# Reshaping a nanobody against a DUF4440 domain-containing protein

A lone tryptophan, set in a helix, is the most distinctive residue of this site on the target, a DUF4440 domain-containing protein. The rest of the site draws on helices, strands and loops, mixing nonpolar side chains with charged ones.

Target sequence: MVKNQLPDAPTEAVEQIEALFEEIYAAWADNDADAFVASYRDDATVVMPGVYHRNKEEIRASMAAGFRGPLKGSRAVDEPMGIRVLGNGTAIVASKAGILMAGESELPAGREVIATWVLVREDGNWFVASYANAPAH

Starting nanobody (VHH) sequence: EVQLVESGGGLVQPGGSLTLSCAASGSSSRILYIAWYRQAPGKKRELVAGILFNWLILYMDSVKGRFTISRDNAKNSVYLQMNSLRAEDTAVYYCAAQDVSSSDAMYWGQGTLVTVSS

Predicted complex (target, then binder):
Amino acid sequence: MVKNQLPDAPTEAVEQIEALFEEIYAAWADNDADAFVASYRDDATVVMPGVYHRNKEEIRASMAAGFRGPLKGSRAVDEPMGIRVLGNGTAIVASKAGILMAGESELPAGREVIATWVLVREDGNWFVASYANAPAH
Amino acid sequence: EVQLVESGGGLVQPGGSLTLSCAASGSSSRILYIAWYRQAPGKKRELVAGILFNWLILYMDSVKGRFTISRDNAKNSVYLQMNSLRAEDTAVYYCAAQDVSSSDAMYWGQGTLVTVSS
């Protein structure tokens, strides 16, 4: 008998979502804001403590500014805790993540966030519709 | 637009301490990033410490454990506590900010001089 904490997701959808995350975080490691948001919807939102980005361009501009300054040379680590494919072209991903600054090999204590991603499938491709996070502590 | 007013610079002996303050005003926009930079004579301006997304705290390696950045959101102010100061910390210290509505632009204060000398 098998116990599952989350419903099994279709293998193709989960693989596509994992590939999307790889592209997003590869773009971060390249410090490339245009590539980072390439798979975001035009009306995508980001919500964090004290921050609300209302669309893709605001998200791109925030990341671009970060890559010219405090995020230069940084990369992110992201460990999905669960991927839920809802069957109507929507997926929800819960993850634990953090930012490694240039020269860091381990995530310093107190830098983790817990996040929710809302993804939608359009014309056979997955797009980010919404992202929210908060400090994990 | 955002206006920044720094204070707290001065002359201090090696091993001493100073607290720098930066007050942000003049905009209803939320601050994406607020930080301290410094520039020593003949050197490039460099990030010292910053707060991104209202929670992500960043330090340059040479100041970790000696400097502490903090923020008072009610006063829209950021502070840099500088302990165990060294001659190499001598610089003009600048407060810098970036708001969410104009994330390509950095706003800069006038700078405050910190001199660490015997």
């Amino acid at each position: 008998m098998v116990k599952n904490q989350l419903p099994d997701a279709p293998t193709e959808a989960v693989e596509q979502i994992e590939a999307l995350f790889e592209e997003i975080y590869a773009a971060w490691a390249d410090n490339d804001a245009d590539a980072f948001v390439a798979s975001y919807r035009d009306d995508a939102t980001v919500v964090m403590p004290g921050v609300y980005h209302r669309n893709k361009e605001e998200i791109r501009a925030s990341m671009a500014a970060g890559f010219r300054g405090p995020l230069k040379g940084s990369r992110a680590v992201d460990e999905p805790m669960g991927i839920r494919v809802l069957g109507n072209g929507t997926a929800i991903v819960a993850s634990k993540a953090g930012i490694l600054m240039a020269g860091e090999s381990e995530l310093p204590a107190g830098r983790e966030v817990i996040a929710t991603w809302v993804l939608v499938r359009e014309d056979g491709n997955w797009f980010v519709a919404s992202y929210a996070n908060a400090p994990a502590h | 637009e955002v206006q920044l007013v720094e204070s707290g610079g001065g002359l201090v002996q090696p091993g001493g301490s100073l607290t720098l303050s930066c007050a942000a005003s003049g905009s209803s926009s939320r601050i994406l990033y607020i930080a301290w930079y410094r520039q020593a004579p003949g050197k490039k301006r460099e990030l010292v410490a910053g707060i991104l997304f209202n929670w992500l705290i960043l330090y340059m390696d040479s100041v970790k454990g000696r400097f502490t950045i903090s923020r008072d959101n009610a006063k829209n102010s950021v502070y840099l506590q500088m302990n165990s100061l060294r001659a190499e910390d001598t610089a003009v210290y600048y407060c810098a900010a970036q708001d969410v509505s104009s994330s390509d632009a950095m706003y800069w204060g006038q700078g405050t001089l910190v001199t660490v000398s015997s």

All structures and binding effects here are computed estimates, presumably reasonable but not measured. Numbering is sequential along each chain and follows no antibody scheme. Each mutant is built on and compared with the reference, the best design so far.

## CDR1 and CDR2 across the nonpolar surface

I57W enlarges a CDR2 isoleucine of the binder that only grazes target R111. The variant is predicted to engage the target about as strongly as the reference, so the starting design stays. The tryptophan also just brushes R111, and elsewhere binder L56 gains packing against target I99, and binder D104 against target R68. Position 57 probably lies too far out for extra bulk to matter.

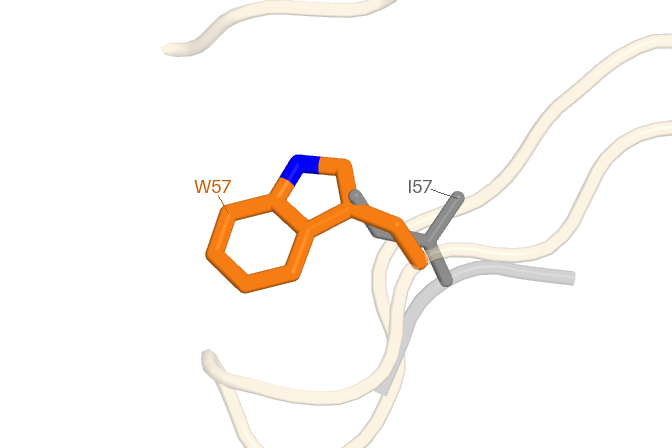
Close-up of I57W, with the old side chain gray and the new one orange; target residues, blue in close-ups, are too distant to be drawn here. These views use one predicted model apiece and draw its polar contacts as dashes; only those that persist from model to model count as bonds in the text.

Y33I replaces a CDR1 tyrosine that rests on target loop residue P70. What this does to predicted binding is essentially nothing, and it is not kept. The isoleucine holds P70 and adds target A65, suggesting that an aliphatic chain can stand in for the ring. Elsewhere, binder R30 forms a salt bridge with target E58 and binder L58 meets target R111, but binder D61 approaches the like charge of target E104.

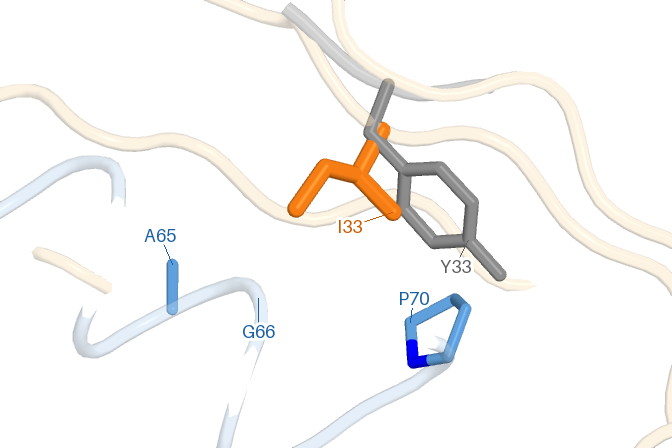
Y33I with target A65, G66 and P70.

F53I changes the CDR2 phenylalanine that lies against target strand residues M48 and V51. Set against the reference, the mutant is predicted to underperform and is dropped. It cannot be placed reliably on the target, so its contacts are unknown. A smaller, branched side chain may cover these strands less well than a flat ring.

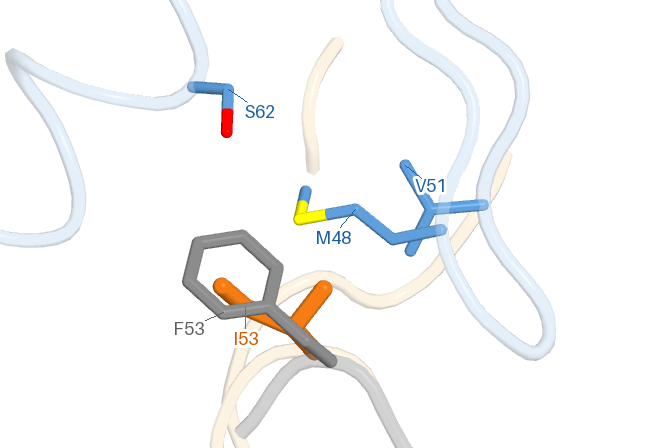
F53I with target M48, V51 and S62.

Y33V puts valine in place of the binder tyrosine on target P70. Y33V versus the reference: weaker in the prediction, and not kept. No dependable binding geometry emerges. Since isoleucine is tolerated here, valine may simply be too short to maintain the packing.

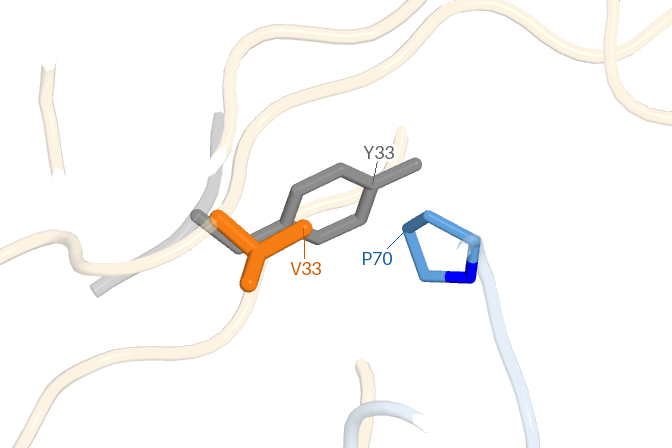
Y33V with target P70.

F53R exchanges the binder ring on target M48 and V51 for a long, positively charged side chain. This variant is predicted to engage the target less strongly than the reference and is set aside. Its placement is uncertain, but burying a charge against methionine and valine would likely cost hydration with little in return.

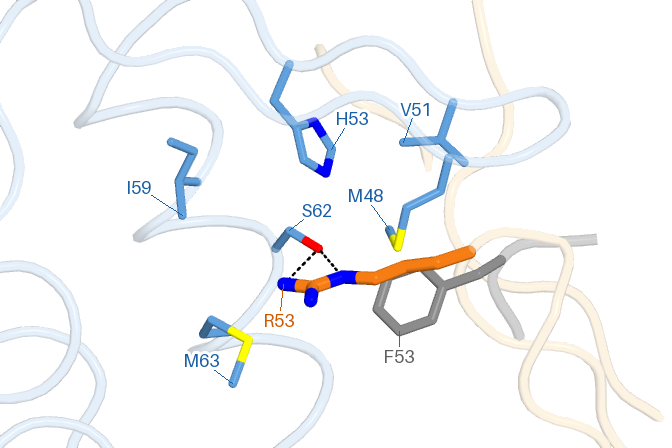
F53R with target M48, V51, H53, I59, S62 and M63.

L32H alters the CDR1 leucine that touches target helix residue S62. The modelled effect on binding is negligible, and the reference stands. Histidine keeps the S62 contact, while binder R30 comes near the like-charged target R54. A spot beside serine can plausibly accommodate some polarity.

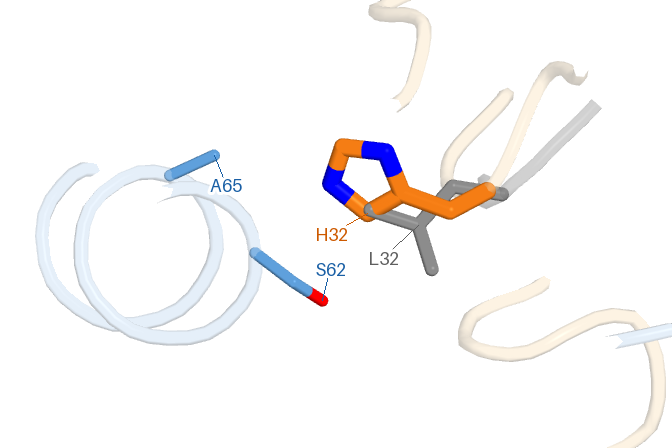
L32H with target S62 and A65.

W55I shrinks the CDR2 tryptophan that covers target strand residues V113 and P135. In predicted standing it falls below the reference, so tryptophan stays. The modelled complex is too uncertain to read for contacts. Isoleucine probably cannot span the surface that the broad indole ring covers.

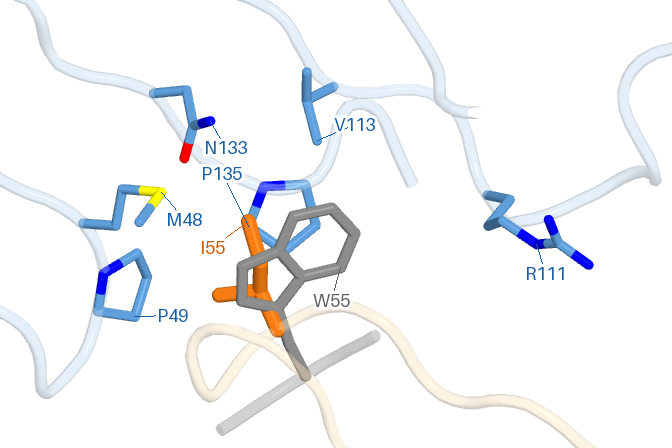
W55I with target M48, P49, R111, V113, N133 and P135.

F53L substitutes leucine for the binder phenylalanine on target M48 and V51. Against the reference, predicted binding is weaker, and the mutant is dropped. It has no well-defined position on the target. With both leucine and isoleucine falling short, hydrophobicity alone seems insufficient, and size or aromatic shape probably matters.

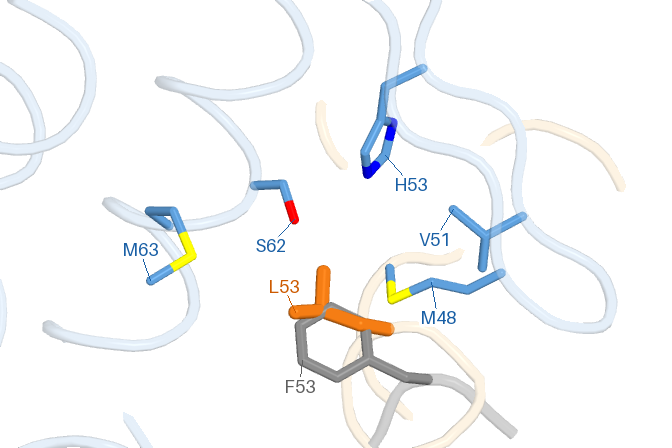
F53L with target M48, V51, H53, S62 and M63.

## Beside the target's arginines

D104W removes a CDR3 aspartate that makes a salt bridge and a backbone hydrogen bond with target R68. The variant is expected to bind about as strongly as the reference and is not carried forward. Tryptophan instead lies on target helix residues A61 and A65, and binder L56 gains contact with target I99. The new packing may roughly repay the lost polar interactions.

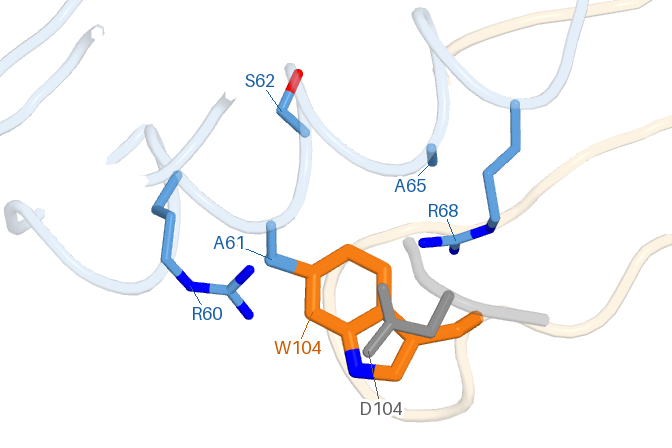
D104W with target R60, A61, S62, A65 and R68.

L56R replaces a CDR2 leucine that leans on target R111. Its computed effect is to reduce binding, and leucine is retained. There is no trustworthy arrangement to inspect, though repulsion between the new arginine and R111 is a reasonable guess.

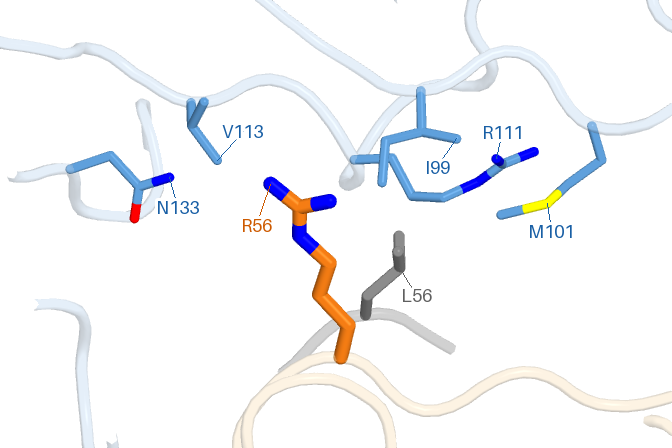
L56R with target I99, M101, R111, V113 and N133.

## Between the target's strands, helix and loops

L52V and F53R come together in CDR2, where the leucine touches target P70 and L71 and the phenylalanine touches target M48 and V51. The pair is predicted to underperform the reference and is discarded. Neither new side chain can be located with confidence. F53R is unfavorable alone, so this says little about L52V.

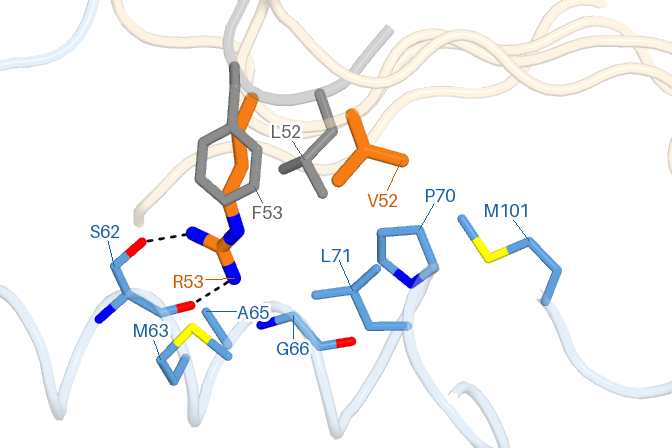
L52V and F53R with target S62, M63, A65, G66, P70, L71 and M101.

F53W puts tryptophan at the binder position facing target M48 and V51. F53W versus the reference: stronger in the prediction, making it the new reference. The indole keeps M48, gives up V51, reaches target M63, L71 and I99, and hydrogen-bonds to target S62. Binder W55 also gains packing on target M48, and binder D104 on target R68. A larger aromatic face with a hydrogen-bond donor appears to link strands, helix and loop in a way that isoleucine, leucine and arginine do not.

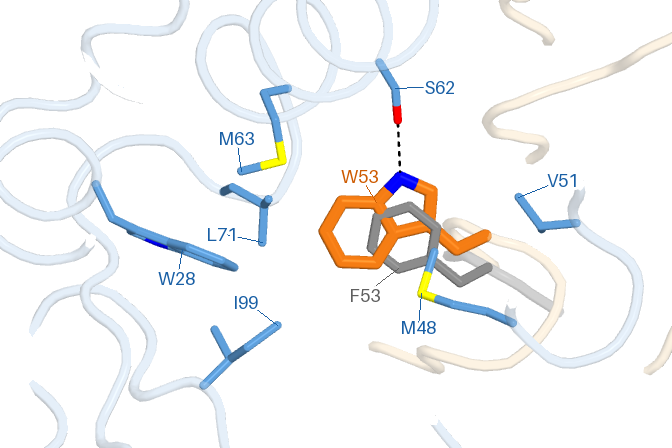
F53W with target W28, M48, V51, S62, M63, L71 and I99.

L32I and V100I change the CDR1 leucine on target S62 and a CDR3 valine on target E58. This variant is predicted to engage the target more strongly than the reference, and both substitutions are carried forward. Binder I32 touches target A65 as well as S62, while binder I100 stays on E58. Binder L52 picks up target G66, and binder D104 loses its packing on target R68. A closer fit along the helix may be responsible, but neither substitution can be credited separately.

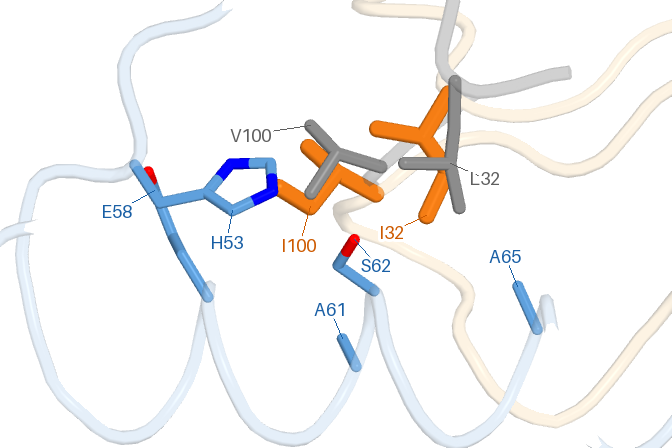
L32I and V100I with target H53, E58, A61, S62 and A65.

L52D and L58I alter two CDR2 leucines, the first resting on target G66, P70 and L71, the second on target P70 and M101. Together they sharply reduce predicted binding and are not kept. No credible bound arrangement is found. A carboxylate against the nonpolar loop is a likely cause, although the altered branching at position 58 could contribute.

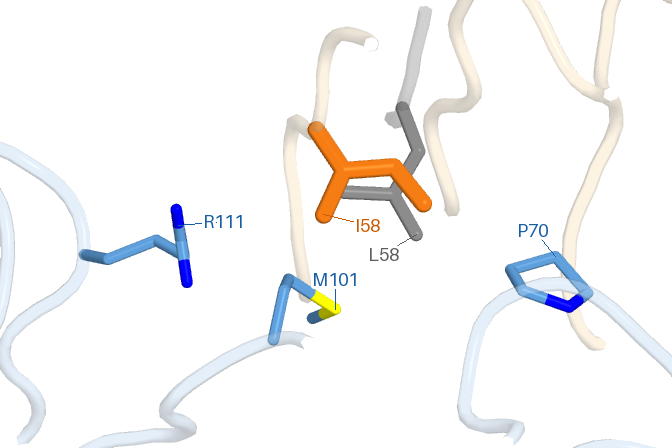
L58I with target P70, M101 and R111.

## CDR3 at the end of the target helix

M106D replaces a CDR3 methionine that has no consistent contact with the target. The mutant is predicted to outperform the reference and takes its place. Binder D106 forms a salt bridge with target R68, and binder Y33 now packs against target S62, hydrogen-bonding to its side chain and backbone. In exchange, binder R30 loses a hydrogen bond to the backbone of target Y52, and binder I32 and L52 let go of target A65 and G66, respectively. The new charge pair and the tyrosine's contacts probably outweigh these losses.

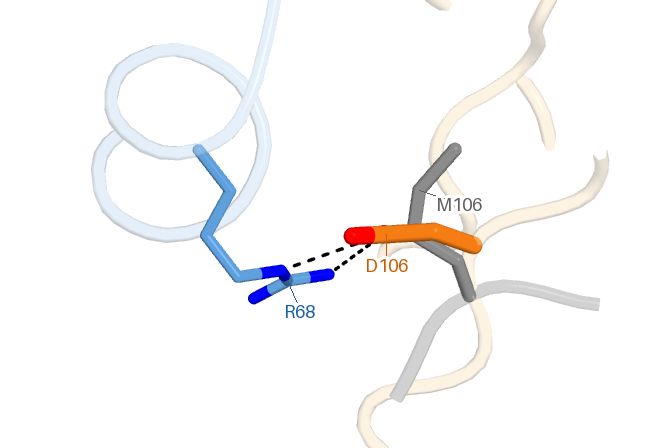
M106D with target R68.

D104P puts proline in place of the CDR3 aspartate that by now only skims target R68. Compared with the reference, predicted binding is stronger, and the substitution is kept. Proline hardly reaches R68 either, so contacts do not explain the gain. It may restrain the loop in a useful shape, which the earlier tryptophan, tried in a different background, would be less able to do.

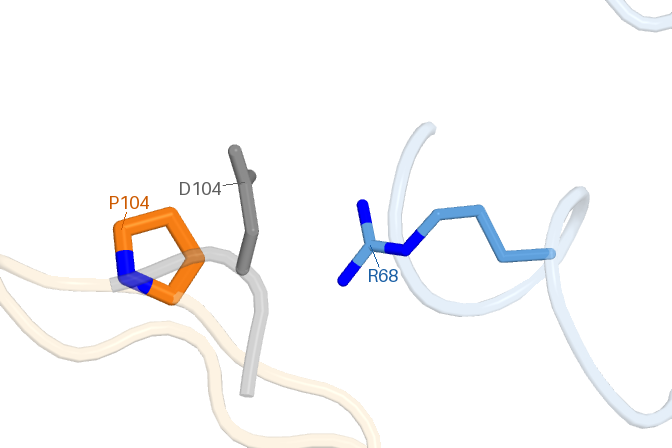
D104P with target R68.

## The whole interface

The best design carries L32I, F53W, V100I, D104P and M106D. It is predicted to bind far better than the starting nanobody, and its interface is modelled with confidence.

Final sequence: EVQLVESGGGLVQPGGSLTLSCAASGSSSRIIYIAWYRQAPGKKRELVAGILWNWLILYMDSVKGRFTISRDNAKNSVYLQMNSLRAEDTAVYYCAAQDISSSPADYWGQGTLVTVSS

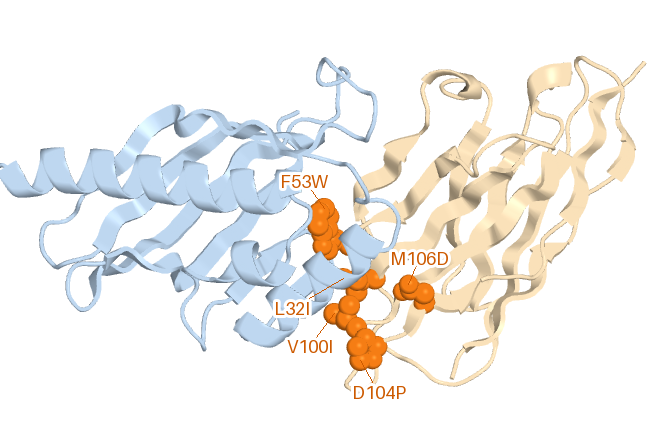
The final complex, with the target pale blue, the binder pale orange and the side chains that differ from the start as orange spheres.

The predictions favor a binder with large aromatic side chains in CDR2. In the final model, W53 packs against the target's tryptophan, W28, along with M48, L71 and I99, and hydrogen-bonds to target S62. Binder W55 covers target P49, V113 and P135. Leucines flank these rings, with binder L52 on target P70 and L71, and binder L58 on target M101 and R111.

Along the target helix, the predictions favor isoleucines at binder positions 32 and 100, tested only as a pair. Position 33 appears to need reach, which tyrosine supplies together with hydrogen bonds to target S62. Complementary charges complete the interface, binder D106 with target R68 and binder R30 with target E58, and proline is favored at 104 with D106 in place.

The changes to avoid, by these predictions, are aliphatic side chains at binder position 53, isoleucine at 55, valine at 33, arginine at 53 or 56 and, less certainly, a negative charge at 52.